The starting design was a 63-residue helical minibinder that laid its first helix against helices of a bacterial hexapeptide-repeat transferase.

Target sequence: MTDELKDIIYADLFRYTGNARRFKNIYTCYLEERRSSPEFSYISVMRRTRYYSDQIKKYDGFRKWLYQVKFSVSNFRLDRLSRKYHFQIPYDTEIGKGFYLAHFGRVIIHPKSVIGHNVNVSTGVVIGTQFRGKRKGSPHIGNYVWIGANAVIVGNIRIGNNVLIAPGAYVNFDVPDGSIVIGNPGLIRRSPGATLNYINNTILFDEYNVRSDGVRQW

Starting binder: MSETEKTYLDFKELLEIYQMFYEDYPADGDDENAEIALEIVKALKKIVKKGRKAVEAEQAANQ

Computed backbone of the complex, before any changes:
């Protein structure tokens, strides 16, 4: 793996292993997690597929052809994992580091969605587009967002940082930083500690811990 | 870029392809194909190492 791809995949890996990596070589931890976790296996192949897709654009001739082969192989495996485990998360979706899928099962994310760093997504979640009205488009989700099982997030909306979306919540409106959303229809409760103890094993990224108003959280 | 450097880089990319197979097969429980992929990775690492040395020697000669 290249250093760029390692940075992303190992930030995702840490979400699953935490400090267990201190007792083993990190590449060994990566291989073990690929064997044992469908969720991490999907994410790592998704990251690799995106990376190879991007590299194709940088090269000509035989080198471009080699990246096309890498992309084709990786994308074929991603499709197999998608069908086996029911993840529908396109490789070209903008998803920040430290992405965490809590369980395998149906997850649907529209490719025009934007997802920040250190986001948790549980089974049954739909992050979808809206085709009509003032919120036509796909969601923009900030950093440190915990999305509970069977939540539905739709439309051209902004979800801020440090937001907990409760299981089964329906969200088609903007959500400010430091909020909990509960119910269908969703109701906002302001909570400065909204995701405290819900989002674990994160690599600290100073730019990721800043609130949307520039004030640091955590 | 020299023909030596092009050849080296091409084998380096081929190494990455078989490294990807080595990573993928154990996740399927396909230990037999994982072992074959590992042997190919070992062979390609030797070729890439020789290629790197040839590029370095060529660059030294052209200074």
């Amino acid at each position: 793996m290249t250093d760029e791809l390692k940075d992303i995949i190992y930030a995702d890996l840490f979400r699953y292993t935490g400090n267990a990596r201190r007792f083993k070589n990190i590449y060994t931890c990566y291989l073990e997690e690929r064997r044992s976790s469908p969720e991490f296996s999907y994410i790592s192949v998704m990251r690799r597929t995106r990376y190879y897709s991007d590299q194709i654009k940088k090269y000509d001739g035989f080198r471009k052809w080699l990246y096309q082969v890498k992309f084709s192989v990786s994308n074929f495996r991603l499709d197999r994992l998608s069908r086996k485990y029911h993840f529908q998360i396109p490789y070209d979706t903008e998803i920040g580091k430290g992405f965490y899928l809590a369980h395998f099962g149906r997850v649907i994310i529209h490719p025009k969605s934007v997802i920040g760093h250190n986001v948790n997504v549980s089974t049954g979640v739909v992050i979808g587009t809206q085709f009509r009205g003032k919120r036509k488009g796909s969601p923009h989700i900030g950093n440190y967002v915990w999305i509970g099982a069977n939540a539905v997030i739709v439309g051209n909306i902004r979800i801020g940082n440090n937001v907990l979306i409760a299981p089964g919540a329906y969200v088609n409106f903007d959500v400010p930083d430091g909020s909990i959303v509960i119910g269908n229809p969703g109701l906002i409760r302001r909570s400065p500690g909204a995701t405290l103890n819900y989002i674990n094993n994160t690599i600290l990224f100073d730019e990721y811990n800043v609130r949307s108003d520039g004030v640091r959280q955590w | 870029m020299s023909e030596t450097e092009k050849t080296y880089l091409d084998f380096k990319e081929l190494l990455e392809i078989y490294q990807m197979f080595y990573e993928d097969y154990p996740a399927d429980g396909d230990d037999e194909n994982a072992e074959i992929a590992l042997e190919i990775v070992k062979a390609l690492k030797k070729i890439v190492k020789k290629g790197r040395k040839a590029v370095e020697a060529e660059q030294a000669a052209n200074q």

At one end of the interface, binder L9 and D10 sat near target F62 and R63. In the middle, binder M20 and F21 met target V73. Farther along, binder E23 reached target Y27 and Y30, while binder D24 and D28 paired with a cluster of target arginines. All structures here were modeled, so every effect on binding is a prediction rather than a measurement.

Each design was compared with its parent, the best sequence up to that point. Substitutions always name binder residues.

## Design 1: D10L

Binder D10 lay against target F62 and formed a salt bridge with target R63. Replacing it with leucine was predicted to improve binding greatly.

The leucine stayed against F62, although the salt bridge disappeared, as did a hydrogen bond from binder E16 to target Y52. A nonpolar side chain probably suited the aromatic ring better than a carboxylate did. This design became the parent.

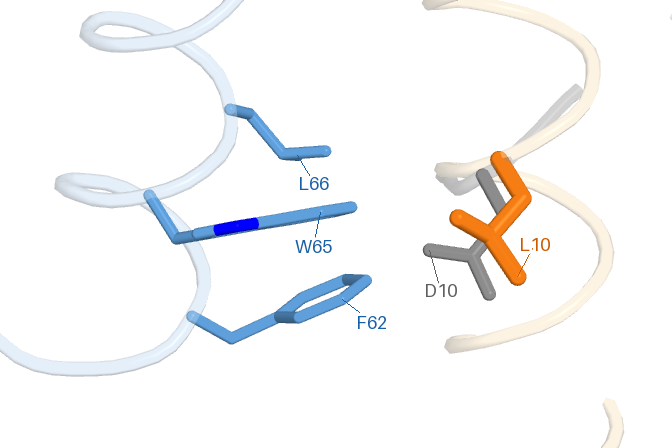
D10L, with the old binder overlaid on the new pose, showing the old side chain in gray, the new one in orange and target F62, W65 and L66 in blue. Dashes in these pictures mark polar contacts in a single prediction; the description keeps to bonds found in a majority of the models.

## Design 2: D24Q

Binder D24 formed salt bridges with target R34 and R48, and met target R77 through packing and a backbone hydrogen bond. With glutamine there, predicted affinity decreased sharply.

No reliable bound pose emerged, and the parent stood. Glutamine is longer and uncharged, which suggests that the arginine cluster favored a compact acid.

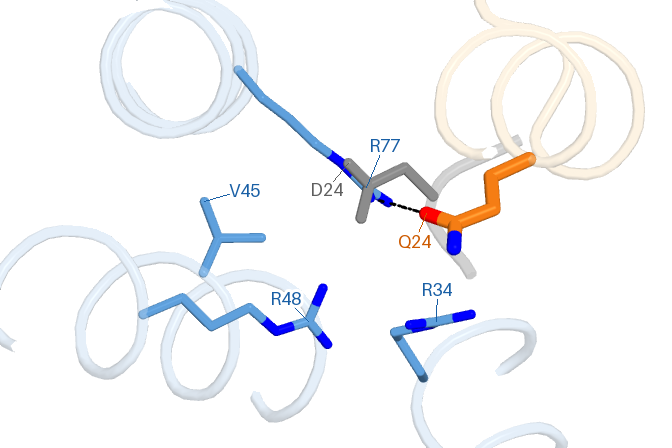
D24Q beside target R34, V45, R48 and R77.

## Design 3: E23V and D24W

Valine replaced binder E23, which hydrogen-bonded to target Y27 and Y30 and touched target L31, while tryptophan replaced the arginine-bound D24. The pair underperformed badly in silico.

The binder could not be placed with confidence. Given design 2, losing D24 may have been enough, so the valine's effect remained unknown.

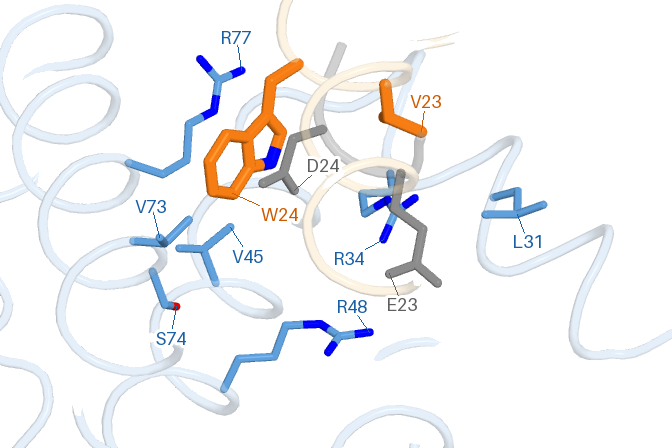
E23V and D24W with target residues including L31, R34, R48 and R77.

## Design 4: F21V

Binder F21 rested on target V73. Shrinking it to valine was predicted to weaken binding severely.

The modeled complex was too uncertain to interpret. Valine may have been too short to cover V73, and its branched shape is also less favorable in a helix.

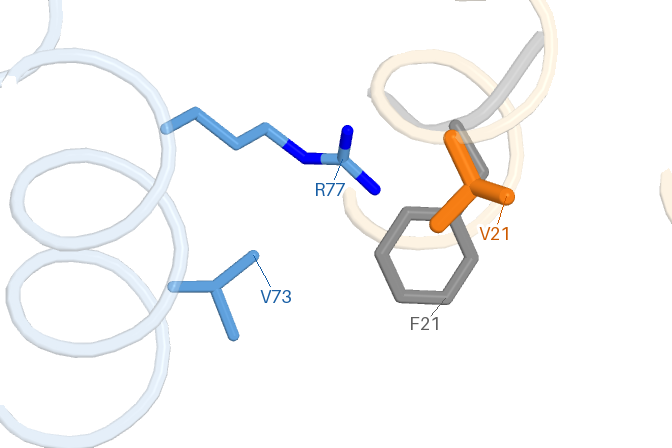
F21V near target V73 and R77.

## Design 5: E13F and M20E

In the parent, binder E13 lay along target L66 and K70, forming a salt bridge with the lysine. Binder M20 nestled among target R48, Y52, K70 and V73. Changing them to phenylalanine and glutamate, respectively, was expected to hurt a great deal.

F13 kept the packing but lost the salt bridge. E20 paired with target R48 and hydrogen-bonded to Y52, yet let go of K70 and V73. Among other shifts, binder L10 left target F62. Putting a charge in a partly nonpolar site was a plausible cost, though neither substitution was tested alone.

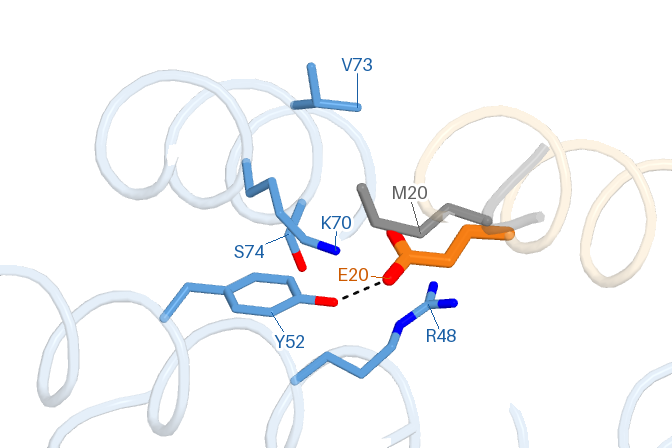
M20E among target R48, Y52, K70, V73 and S74.

## Design 6: D28H and D31S

Binder D28 formed a salt bridge with target R77, and binder D31, on the second helix, did so with target R35. Substituting histidine and serine was predicted to impair binding heavily.

There was no trustworthy pose to inspect. Removing acids opposite this basic surface probably cost electrostatic attraction, but their separate shares were unresolved.

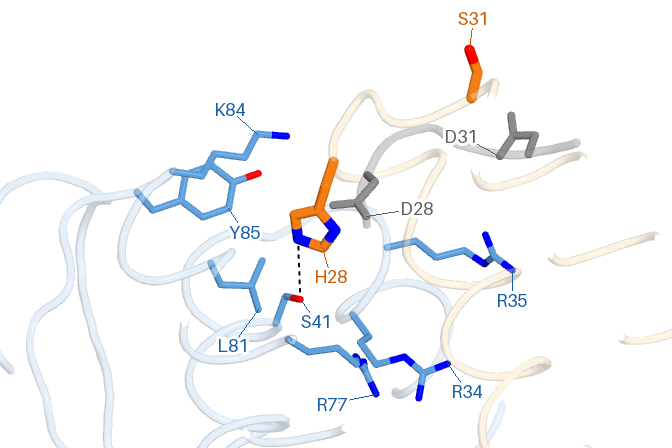
D28H and D31S with target residues including R34, R35 and R77.

## Design 7: E3K and K6M

Near the binder's N-terminus, E3 had no lasting contact with the target, and K6 only grazed target F62. The design with lysine at 3 and methionine at 6 outperformed the parent in silico.

M6 settled against F62, while K3 remained unengaged. Extra nonpolar cover for the ring was the likelier explanation, although an effect of K3 could not be excluded. Both were carried forward.

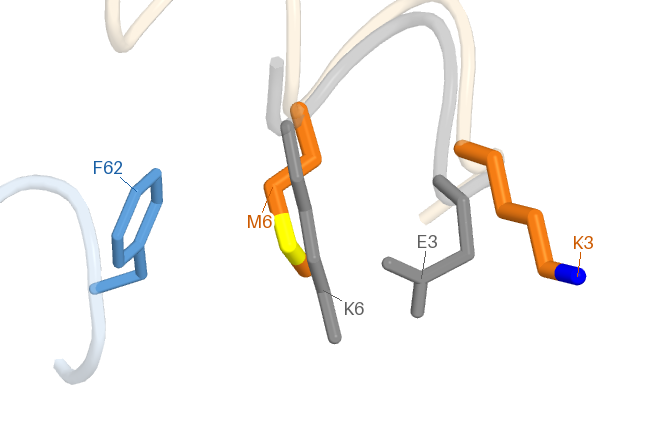
E3K and K6M shown with target F62.

## Design 8: E23W

Tryptophan replaced binder E23, next to target Y27, Y30 and L31. A large decrease in predicted affinity followed.

Modeling gave no dependable arrangement of the two proteins. The bulky indole may simply not have fitted beside the target tyrosines.

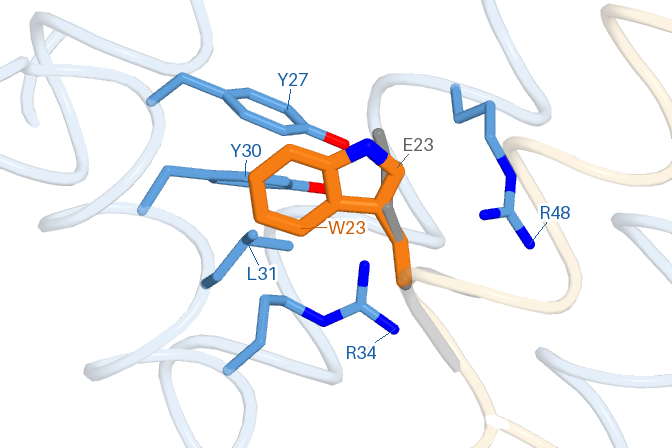
E23W overlaid on the parent's pose, with target Y27, Y30, L31, R34 and R48.

## Design 9: E13T and P26V

Threonine replaced binder E13, the neighbor of target L66 and K70, and valine replaced binder P26, which leaned on target R35. Together they were predicted to strengthen binding substantially.

T13 kept both neighbors without the salt bridge, and V26 met target L31. Binder E16 regained its hydrogen bond to target Y52, while binder I17 and M20 picked up target K70 and S74, respectively. Removing a helical proline may have helped the helix seat, though the threonine could also have contributed. This became the parent.

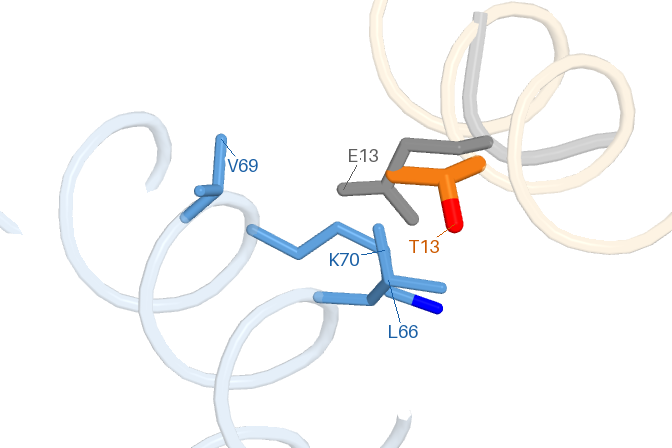
E13T beside target L66, V69 and K70.

## Design 10: Y22M and V26Y

Binder Y22 and V26 both pressed against target L31. Methionine at 22 with tyrosine at 26 was expected to hurt binding.

M22 made no persistent contact, whereas Y26 touched target L31 and R35, with a backbone hydrogen bond to the latter. Binder M20 shifted from target K70 and V73 toward R77. The new contacts perhaps failed to repay the packing lost at positions 20 and 22.

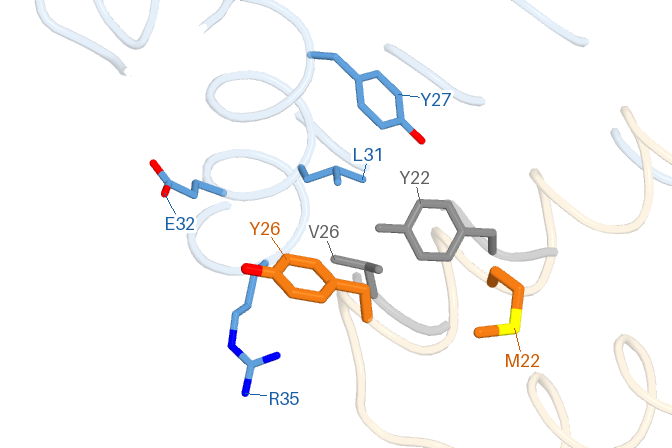
Y22M and V26Y near target Y27, L31, E32 and R35.

## Design 11: Q19V and V26A

Binder Q19 hydrogen-bonded to target Y27, and binder V26 touched target L31. Changing them to valine and alanine left predicted affinity about the same.

V19 only brushed target Y27, and A26 lightly met target R35. Neither original contact seemed essential, which fitted the idea that valine's packing was not the main gain in design 9. The parent was kept.

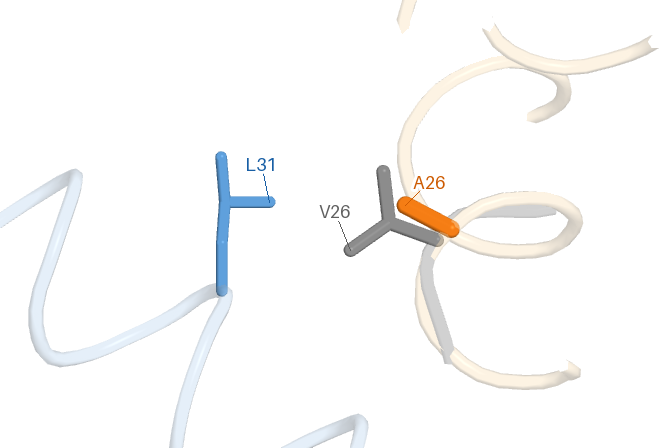
V26A beside target L31.

## Design 12: M6R and E23A

Arginine replaced binder M6 against target F62, and alanine replaced binder E23 against target Y27, Y30 and L31. In silico, this design roughly matched the parent, which stayed in place.

R6 still lay on F62, perhaps through its aliphatic stem. A23 made only glancing contacts, and the hydrogen bonds from binder positions 19 and 23 vanished. Their apparent dispensability pointed to bulk as the trouble with E23W.

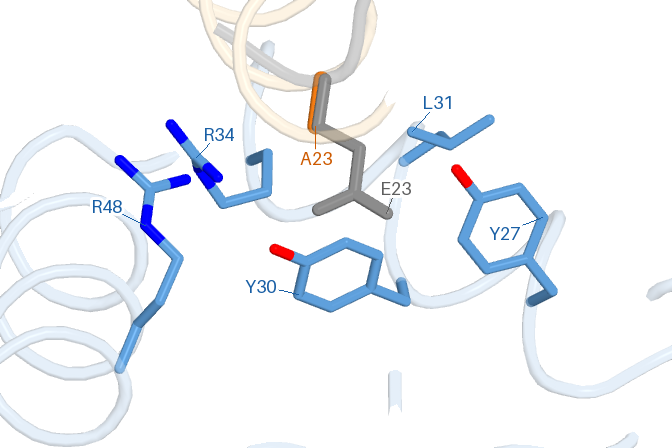
E23A with target Y27, Y30, L31, R34 and R48.

## Design 13: I17E and D24E

Binder I17 touched target K70, while binder D24 bridged target R34 and R48. Glutamate at both positions was predicted to impair binding severely.

No convincing pose was found. Position 24 kept its charge, so its extra length may have spoiled the fit, but replacing the nonpolar I17 with an acid could equally have been responsible.

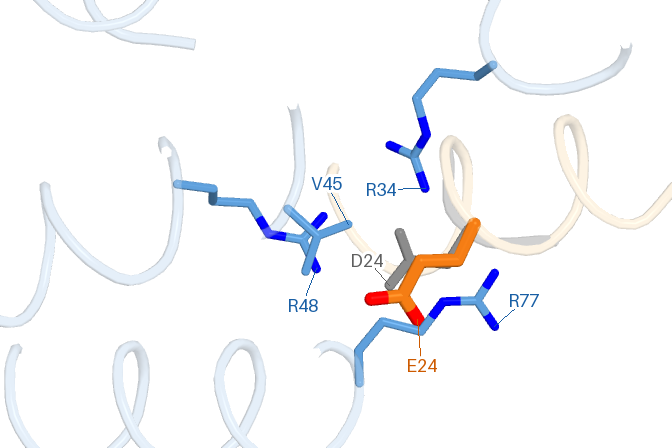
D24E overlaid on the parent's pose, with target R34, V45, R48 and R77.

## Design 14: E23A and D31N

Alanine again replaced binder E23 beside the target tyrosines, and asparagine replaced binder D31, the salt-bridge partner of target R35. Predicted binding was essentially unchanged, and the parent remained.

A23 again made only faint contacts, while N31 held R35 through a hydrogen bond. The charge at 31 appeared optional, casting suspicion on D28H in design 6, although serine need not behave like asparagine.

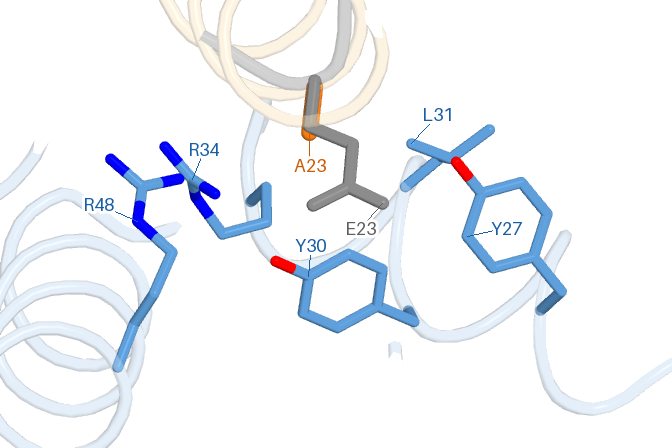
E23A near target Y27, Y30, L31, R34 and R48.

## Design 15: D24Q and A27Y

Glutamine replaced binder D24 in the arginine cluster, and tyrosine replaced binder A27, which sat against target R34. This design underperformed the parent in silico by a wide margin.

Y27 of the binder reached target S41, R77, L81 and Y85, hydrogen-bonding to Y85. Q24 still touched target R77 but lost the salt bridges to R34 and R48, which binder E23 took up. As in design 2, losing the aspartate was the likely cause, and the added contacts did not compensate.

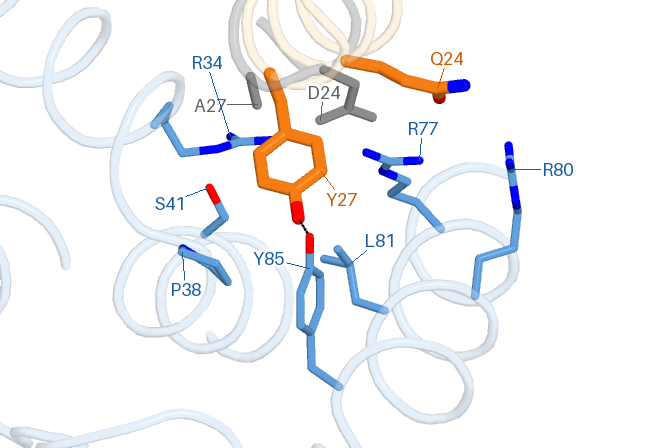
D24Q and A27Y with target residues including R34, S41, R77, L81 and Y85.

## What the predictions favor

Design 9 was the best overall, carrying E3K, K6M, D10L, E13T and P26V. Its interface was modeled with confidence, and it was predicted to bind far better than the start.

Final binder: MSKTEMTYLLFKTLLEIYQMFYEDYVADGDDENAEIALEIVKALKKIVKKGRKAVEAEQAANQ

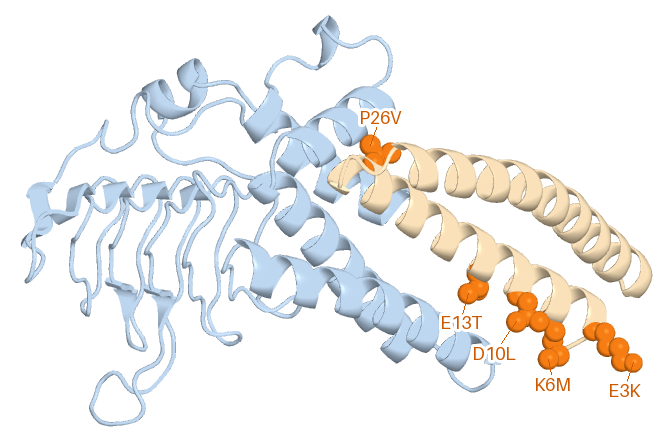
The final complex, with the target in pale blue, the binder in pale orange and side chains that differ from the start as orange spheres.

The predictions favored a helix with nonpolar packing at one end and in the middle, and acids facing the target's arginines. The clearest preferences on the binder were leucine at 10 against target F62, phenylalanine at 21 against target V73, and aspartate at 24 between target R34 and R48. Paired substitutions gave less direct support for nonpolar I17 and M20, aromatic Y22, acidic D28, and threonine at 13 together with a small residue other than proline at 26.

Binder positions 6, 19 and 31 allowed some variation, and 23 accepted alanine but not tryptophan. The predictions argued against replacing D24, shrinking F21, crowding position 23 and, more tentatively, putting acids at 17 or 20.